The target was a histidine kinase/HSP90-like ATPase domain-containing protein from unclassified Spirochaetota.

Target sequence: MNDNKEVKIHLSIKPTWSILKEVHEKTETFLKNKNFKIDFIEATIMCGAELVENAIKYGSEDEGHSIITFDLTTHEGEVVITVTNGIKDEKDALNVKTHIDKVKRTDDPGKLYTERLMELMENPKPGVSQLGLYRIAYEGEFKLDYIFKNKLLSVIAQRKY

Starting minibinder sequence: MEELIEIFKRLLEIAKEIVKDEEMKELIDKLDESFEKYSKENPDGAADMLKRIIRVLKKILKRN

Backbone model:
Amino acid sequence: MNDNKEVKIHLSIKPTWSILKEVHEKTETFLKNKNFKIDFIEATIMCGAELVENAIKYGSEDEGHSIITFDLTTHEGEVVITVTNGIKDEKDALNVKTHIDKVKRTDDPGKLYTERLMELMENPKPGVSQLGLYRIAYEGEFKLDYIFKNKLLSVIAQRKY
Amino acid sequence: MEELIEIFKRLLEIAKEIVKDEEMKELIDKLDESFEKYSKENPDGAADMLKRIIRVLKKILKRN
């Protein structure tokens, strides 16, 4: 059991696009049962969806690294979502690191997200845009972090409520 | 698509008036031109990109 936190949703699933529905439904049900406000519920569902989509896109298909782990925890006024996947190409982990570092350093997530949209419109980069990370930060008001170790990437999003 | 463009243009006009940060005003001013160029070169992705822009503009308006 993790120190000082409660796991409220835990999924360990093969990476298929159908898991987005399950993550959505479980997240929505849990947060509604806890009487969270609708704006917070919507932001949290969006955050989970964006992180799981990244895990599916960049996740390893090797048997030992194909599983996506989705964790939603709440503790002391904070919600934390952690999505973990194996990485098939280390360049993808570097790409995620680069964008999360930008999000962590910004004082103005709205400006940063707008700038990222402009960059992608001027120079589209198929498969490596990472717009979801910027959306999570600006629209969702989540703080992002990551851990990359042993070919496993964990992306962590946290928001006080 | 015509509905999305109408919403975009309306939100863009409002955002230009409300936002006080000069750097953000400049970014907002460029959104229209950037999207027009993007949509010509990437017609299959145009609707998705426009939806993302509209969401950003709506959030800007809500927070200002």
């Amino acid at each position: 059991m993790n120190d000082n936190k409660e796991v409220k949703i835990h999924l360990s699933i093969k990476p298929t696009w159908s898991i987005l529905k399950e993550v959505h439904e479980k997240t929505e049900t849990f947060l509604k049962n806890k009487n969270f406000k609708i704006d917070f519920i919507e932001a949290t569902i969006m955050c989970g969806a964006e992180l799981v989509e990244n895990a599916i896109k960049y996740g390893s298909e090797d048997e030992g690294h194909s599983i996506i782990t989705f964790d939603l925890t709440t503790h002391e006024g904070e919600v934390v979502i952690t999505v973990t996947n194996g990485i098939k190409d280390e360049k993808d982990a570097l790409n995620v690191k680069t964008h999360i570092d930008k999000v962590k350093r910004t004082d103005d997530p709205g400006k940063l997200y707008t700038e990222r949209l402009m960059e992608l419109m001027e120079n589209p980069k198929p498969g490596v845009s990472q717009l979801g990370l910027y959306r999570i930060a600006y629209e969702g008001e989540f703080k992002l972090d990551y851990i990359f170790k042993n070919k496993l990437l964990s992306v962590i999003a946290q928001r006080k409520y | 698509m015509e509905e999305l463009i109408e919403i975009f243009k309306r939100l863009l006009e409002i955002a230009k008036e409300i936002v006080k940060d000069e750097e953000m005003k400049e970014l907002i001013d460029k959104l229209d031109e950037s999207f027009e160029k993007y949509s010509k070169e990437n017609p299959d992705g145009a609707a998705d990109m426009l939806k993302r822009i509209i969401r950003v503009l709506k959030k800007i308006l809500k927070r200002n």

All structures and changes in binding were predicted by computer, not measured at the bench.

The first design changed binder Leu27 to Ile in helix 2, where the leucine lay against the target's Thr114, Glu115 and Met118. Computed binding went down, and the starting sequence remained the parent. The variant could not be placed reliably on the target. Isoleucine is just as hydrophobic but branches closer to the backbone, which may fit poorly where two helices meet.

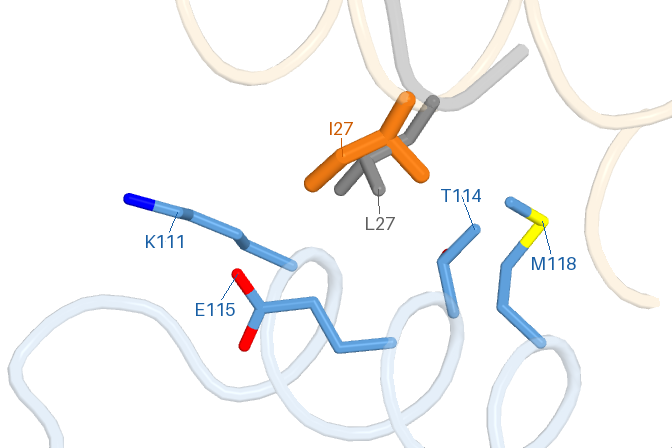
Leu27 to Ile near target Thr114, Glu115 and Met118, with the old side chain gray, the new one orange and target residues blue. Only one of the repeated predictions is pictured each time, with dashes for its possible hydrogen bonds; a bond that most other predictions lack is treated as absent in the text.

In helix 3, Arg55 to Ser replaced a side chain that formed a salt bridge with target Glu139 but also pressed against target Arg135. The substitution was predicted to be beneficial and was carried forward. Serine hydrogen-bonded to Glu139, and binder Lys59 gained a salt bridge to target Glu141. The likely advantage was keeping a polar link while removing repulsion between two arginines.

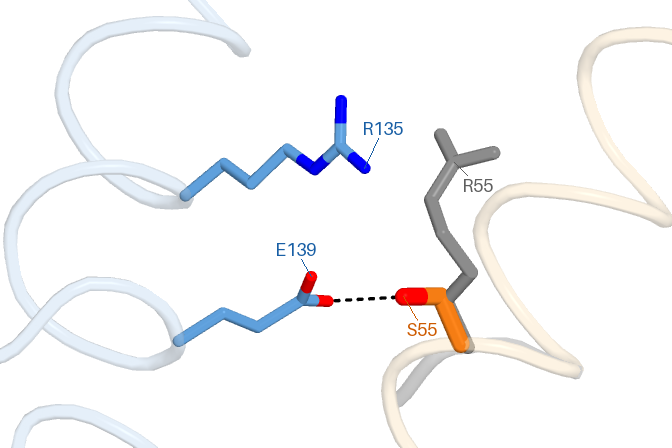
Arg55 to Ser beside target Arg135 and Glu139.

Leu27 to Glu put an acid in place of the leucine touching target Thr114, Glu115 and Met118. Computed binding fell sharply below the new parent's, and no dependable complex emerged. Partly burying a negative charge beside the target's own glutamate was probably costly.

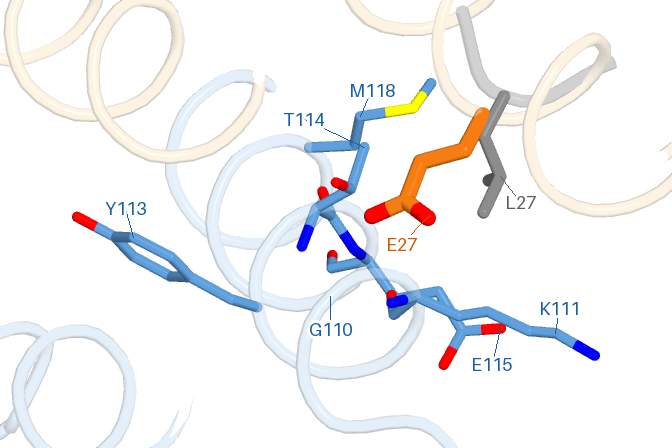
Leu27 to Glu, overlaid on the parent's pose, near target Thr114, Glu115 and Met118.

The next design combined Leu27 to Tyr, Tyr38 to Arg and Ile60 to Leu. Leu27 held its usual contacts, Tyr38 rested on target Met121 and Pro124, and Ile60 only grazed target Tyr138. The set was predicted to be strongly deleterious, with an uncertain binding arrangement. Crowding at position 27 or loss of the ring at 38 could have contributed, but their effects could not be separated.

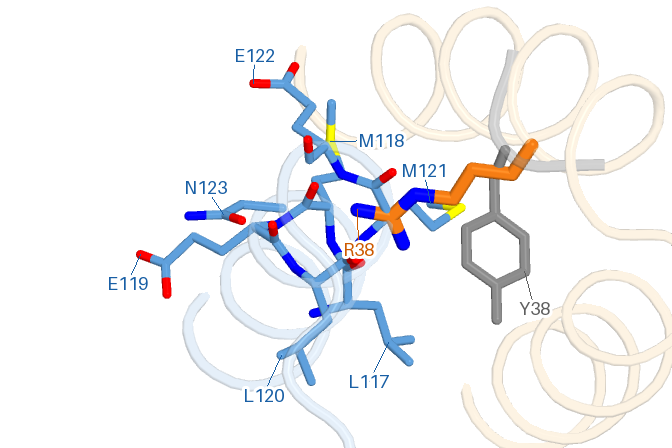
Tyr38 to Arg, overlaid on the parent's pose, near target Met121 and Glu122.

Tyr38 to Ile, Met49 to Trp and Ile60 to Tyr revisited two of those sites and also replaced a methionine that touched target Met121. Computed binding dropped steeply, again without a trustworthy placement. Reshaping two neighbors of Met121 at once may have spoiled the fit around it, although no single substitution could be blamed.

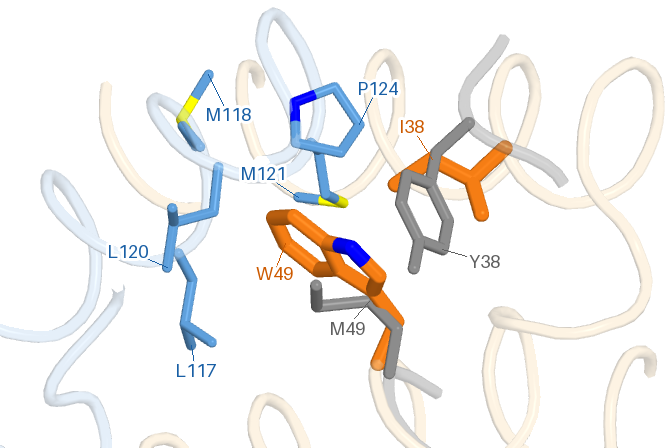
Tyr38 to Ile and Met49 to Trp, overlaid on the parent's pose, near target Met121 and Pro124.

Leu27 to His brought a polar ring to the leucine's site on target Thr114, Glu115 and Met118. It was predicted to be neutral, so the parent kept leucine. Histidine touched target Lys111, Glu115 and Met118 and hydrogen-bonded to Thr114. That bond may have offset the loss of hydrophobic character, and histidine, like leucine, is unbranched at its first side-chain carbon.

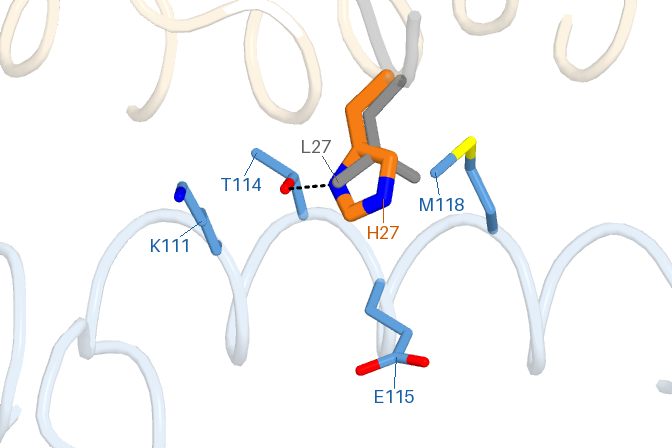
Leu27 to His among target Lys111, Thr114, Glu115 and Met118.

Arg52 to His altered a helix 3 residue that lay across target Leu117 and Leu131, with its charge near target Arg135. Computed binding rose greatly, and this design became the parent. Histidine retained both leucine contacts, settled against target Tyr113 and Arg135, and hydrogen-bonded to the tyrosine. A compact, mostly uncharged ring probably suited this partly hydrophobic site while relieving repulsion from Arg135.

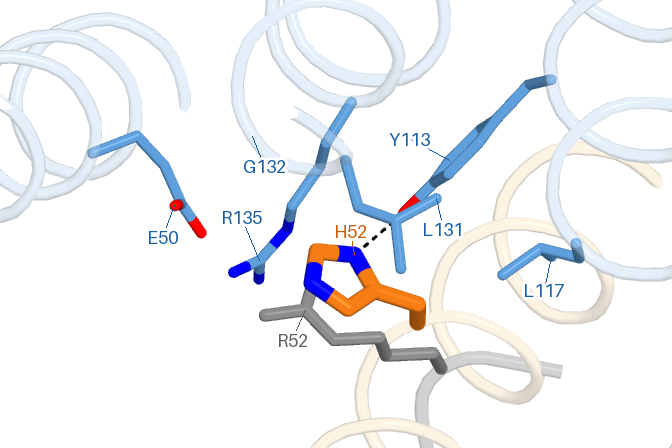
Arg52 to His with target Tyr113, Leu117, Leu131 and Arg135.

Leu31 to His changed a helix 2 residue that contacted target Met118. The prediction was strongly deleterious, and the binder had no well-defined position on the target. Unlike position 27, this site may offer no hydrogen-bond partner to repay the cost of taking a polar ring out of water.

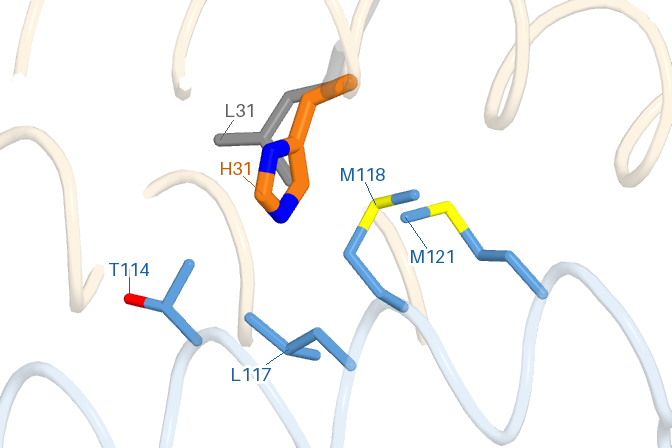
Leu31 to His near target Thr114, Leu117, Met118 and Met121.

Val56 to Ala trimmed a side chain resting on target Tyr113. Computed binding went down substantially. Alanine still touched the tyrosine, so its contacts alone did not explain the result. The smaller residue may have loosened the packing, consistent with binder Met24 losing contact with target Thr114.

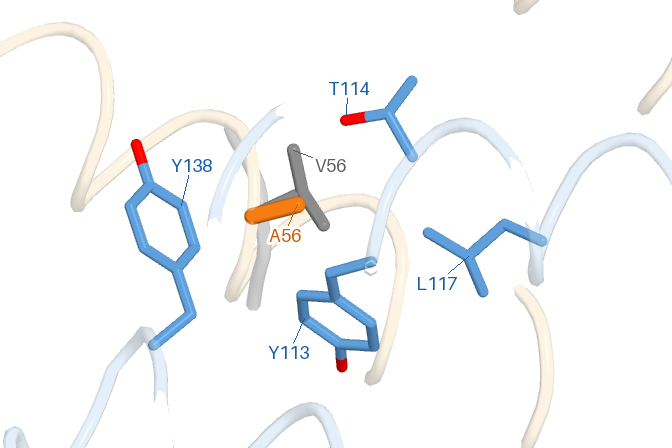
Val56 to Ala near target Tyr113, Leu117 and Tyr138.

Another design joined Leu27 to Ile, Leu31 to Gly and Phe35 to Tyr. In the parent, Leu27 met target Thr114 and Glu115, Leu31 met target Met118, and Phe35 met target Met121. A large fall in computed binding followed. Tyr35 preserved its contact, but Ile27 kept only Thr114 and Gly31 scarcely reached Met118. Glycine removes packing surface and tends to destabilize helices, which may have compounded an isoleucine substitution already unfavorable alone.

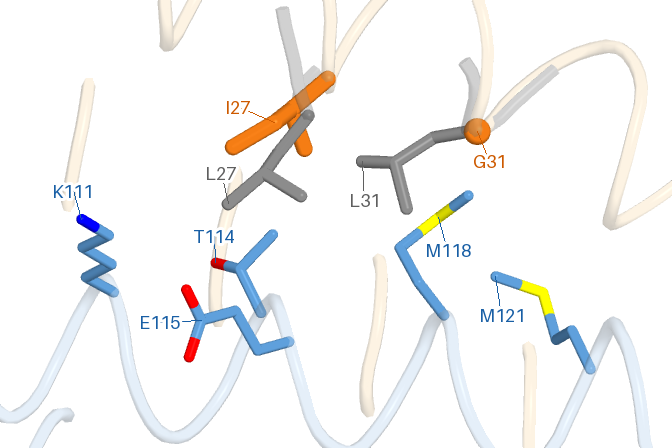
Leu27 to Ile and Leu31 to Gly facing target Thr114, Glu115 and Met118.

Ile53 to Gln introduced an amide where isoleucine touched target Met121. This was predicted to be highly deleterious. Glutamine reached both Leu117 and Met121 on the target, while binder Glu23 lost its salt bridge to target Lys111. An added contact need not help: the amide probably lacked polar partners among these hydrophobic side chains.

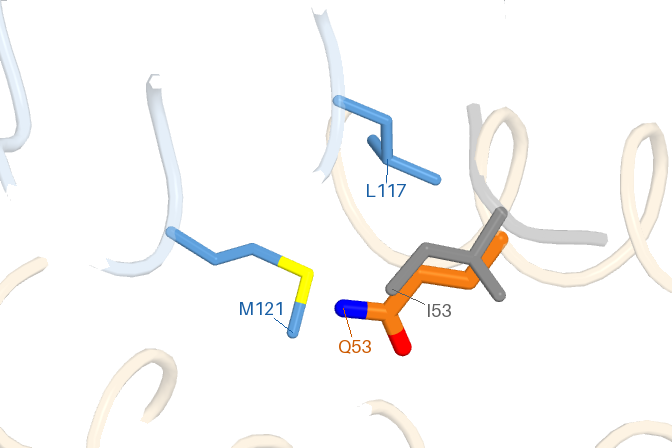
Ile53 to Gln beside target Leu117 and Met121.

His52 to Lys replaced the ring that hydrogen-bonded to target Tyr113 and nestled against target Leu117, Leu131 and Arg135. Computed binding plunged, leaving no reliable structure of the complex. Lysine returned a positive charge to the neighborhood of Arg135, so it probably shared the original arginine's drawback while giving up the ring's fit.

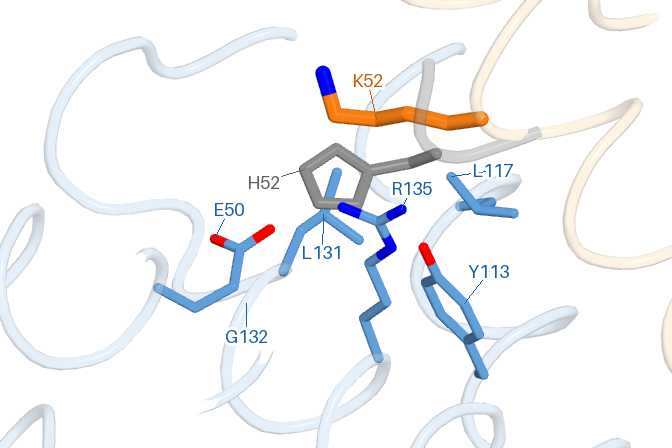
His52 to Lys with target Tyr113, Leu117, Leu131 and Arg135.

Lys59 to Arg exchanged one basic residue for another. The lysine touched target Tyr138, hydrogen-bonded to the backbone of target Glu139 and formed a salt bridge with target Glu141. The exchange was predicted to be severely deleterious. Arginine kept the salt bridge but left Glu139, bonding to the backbone of Tyr138 instead. This suggested that the geometry of the charged group mattered here.

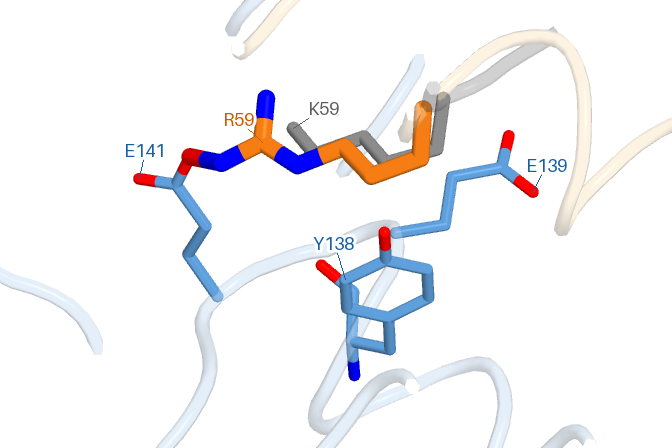
Lys59 to Arg beside target Tyr138, Glu139 and Glu141.

Lys30 to Gln, Leu31 to Phe and Lys51 to Phe came together. Lys30 and Leu31 both touched target Met118, while Lys51 paired with target Glu50 near target Arg135. Computed binding ended up far below the parent's. Phe31 spread over target Thr114, Leu117, Met118 and Met121, but Gln30 only brushed Met118, and Phe51 leaned on Arg135 with no salt bridge. Losing the lysines' interactions may have outweighed the added packing.

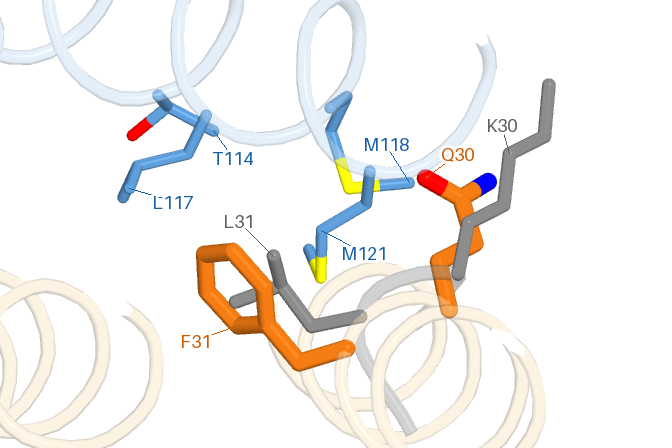
Leu31 to Phe and Lys30 to Gln near target Thr114, Leu117, Met118 and Met121.

Leu31 to Phe was then combined with Ser39 to Arg and Gly45 to Phe. The leucine touched target Met118, whereas the serine and glycine had no consistent target partners. Computed binding went up, and all three substitutions entered the parent. Phe31 contacted target Thr114, Met118 and Met121, Phe45 reached target Pro126, and Arg39 made no lasting contact. Broader hydrophobic coverage was a plausible reason, although none of the three was tested alone.

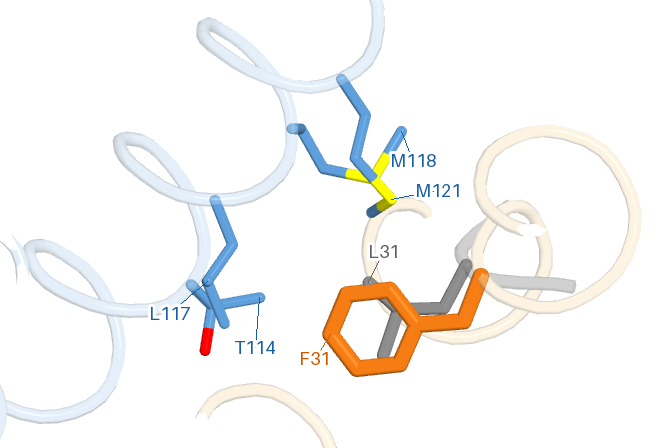
Leu31 to Phe facing target Thr114, Leu117, Met118 and Met121.

Asp48 to Glu lengthened an acidic residue that had no regular contact with the target. Computed binding was essentially unchanged, and the parent retained aspartate. The glutamate merely skimmed target Lys57, probably too lightly to matter.

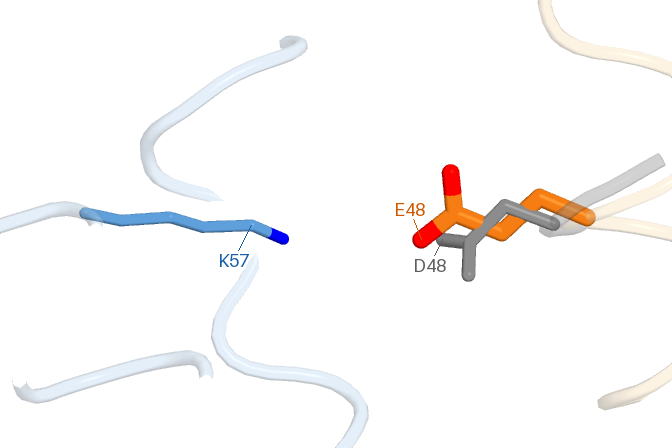
Asp48 to Glu near target Lys57.

Ser34 to Met enlarged a small residue lying against target Met118 and Met121. The substitution was predicted to be deleterious and was not kept. Methionine added a contact with target Glu122, but binder Phe31 lost Met118 and binder Leu27 lost target Glu115. The longer side chain may have pushed its neighbors away from the target helix.

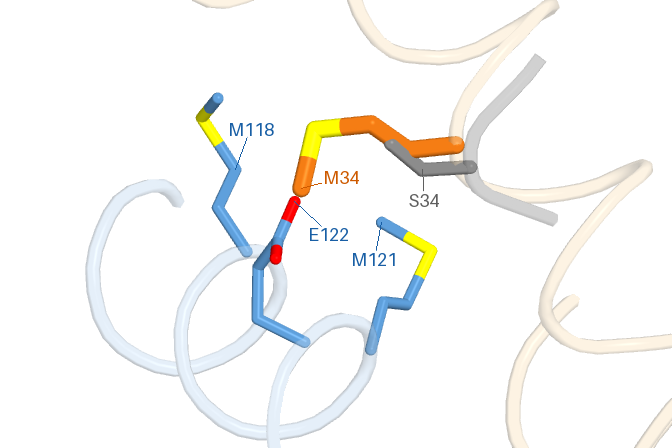
Ser34 to Met beside target Met118, Met121 and Glu122.

The best design overall carried Leu31 to Phe, Ser39 to Arg, Gly45 to Phe, Arg52 to His and Arg55 to Ser. Its computed binding was far above that of the starting design, and its interface was predicted with confidence.

Final sequence: MEELIEIFKRLLEIAKEIVKDEEMKELIDKFDESFEKYRKENPDFAADMLKHIISVLKKILKRN

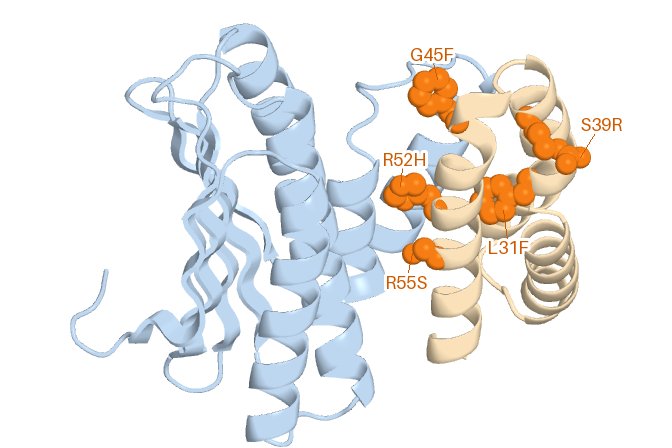
The final complex, with the target pale blue, the binder pale orange and side chains that differ from the start as orange spheres.

For this target, the predictions favored a binder that covered the helical face from target Thr114 to Met121 with mostly hydrophobic side chains. Binder Leu27, Phe31, Phe35, Tyr38, Met49 and Ile53 supplied that surface, and Phe45 extended it to target Pro126. Binder position 27 tolerated histidine but not isoleucine or glutamate, positions 31 and 53 fared badly with the polar residues tried, and position 34 preferred small serine to methionine.

Along binder helix 3, the predictions favored histidine at 52 and valine at 56 against target Tyr113, serine at 55 bonding to target Glu139, and lysine at 59 linking target Glu139 and Glu141. They argued against shrinking Val56, treating arginine as equivalent to Lys59, or placing positive charge at binder positions 52 and 55, next to the target's Arg135.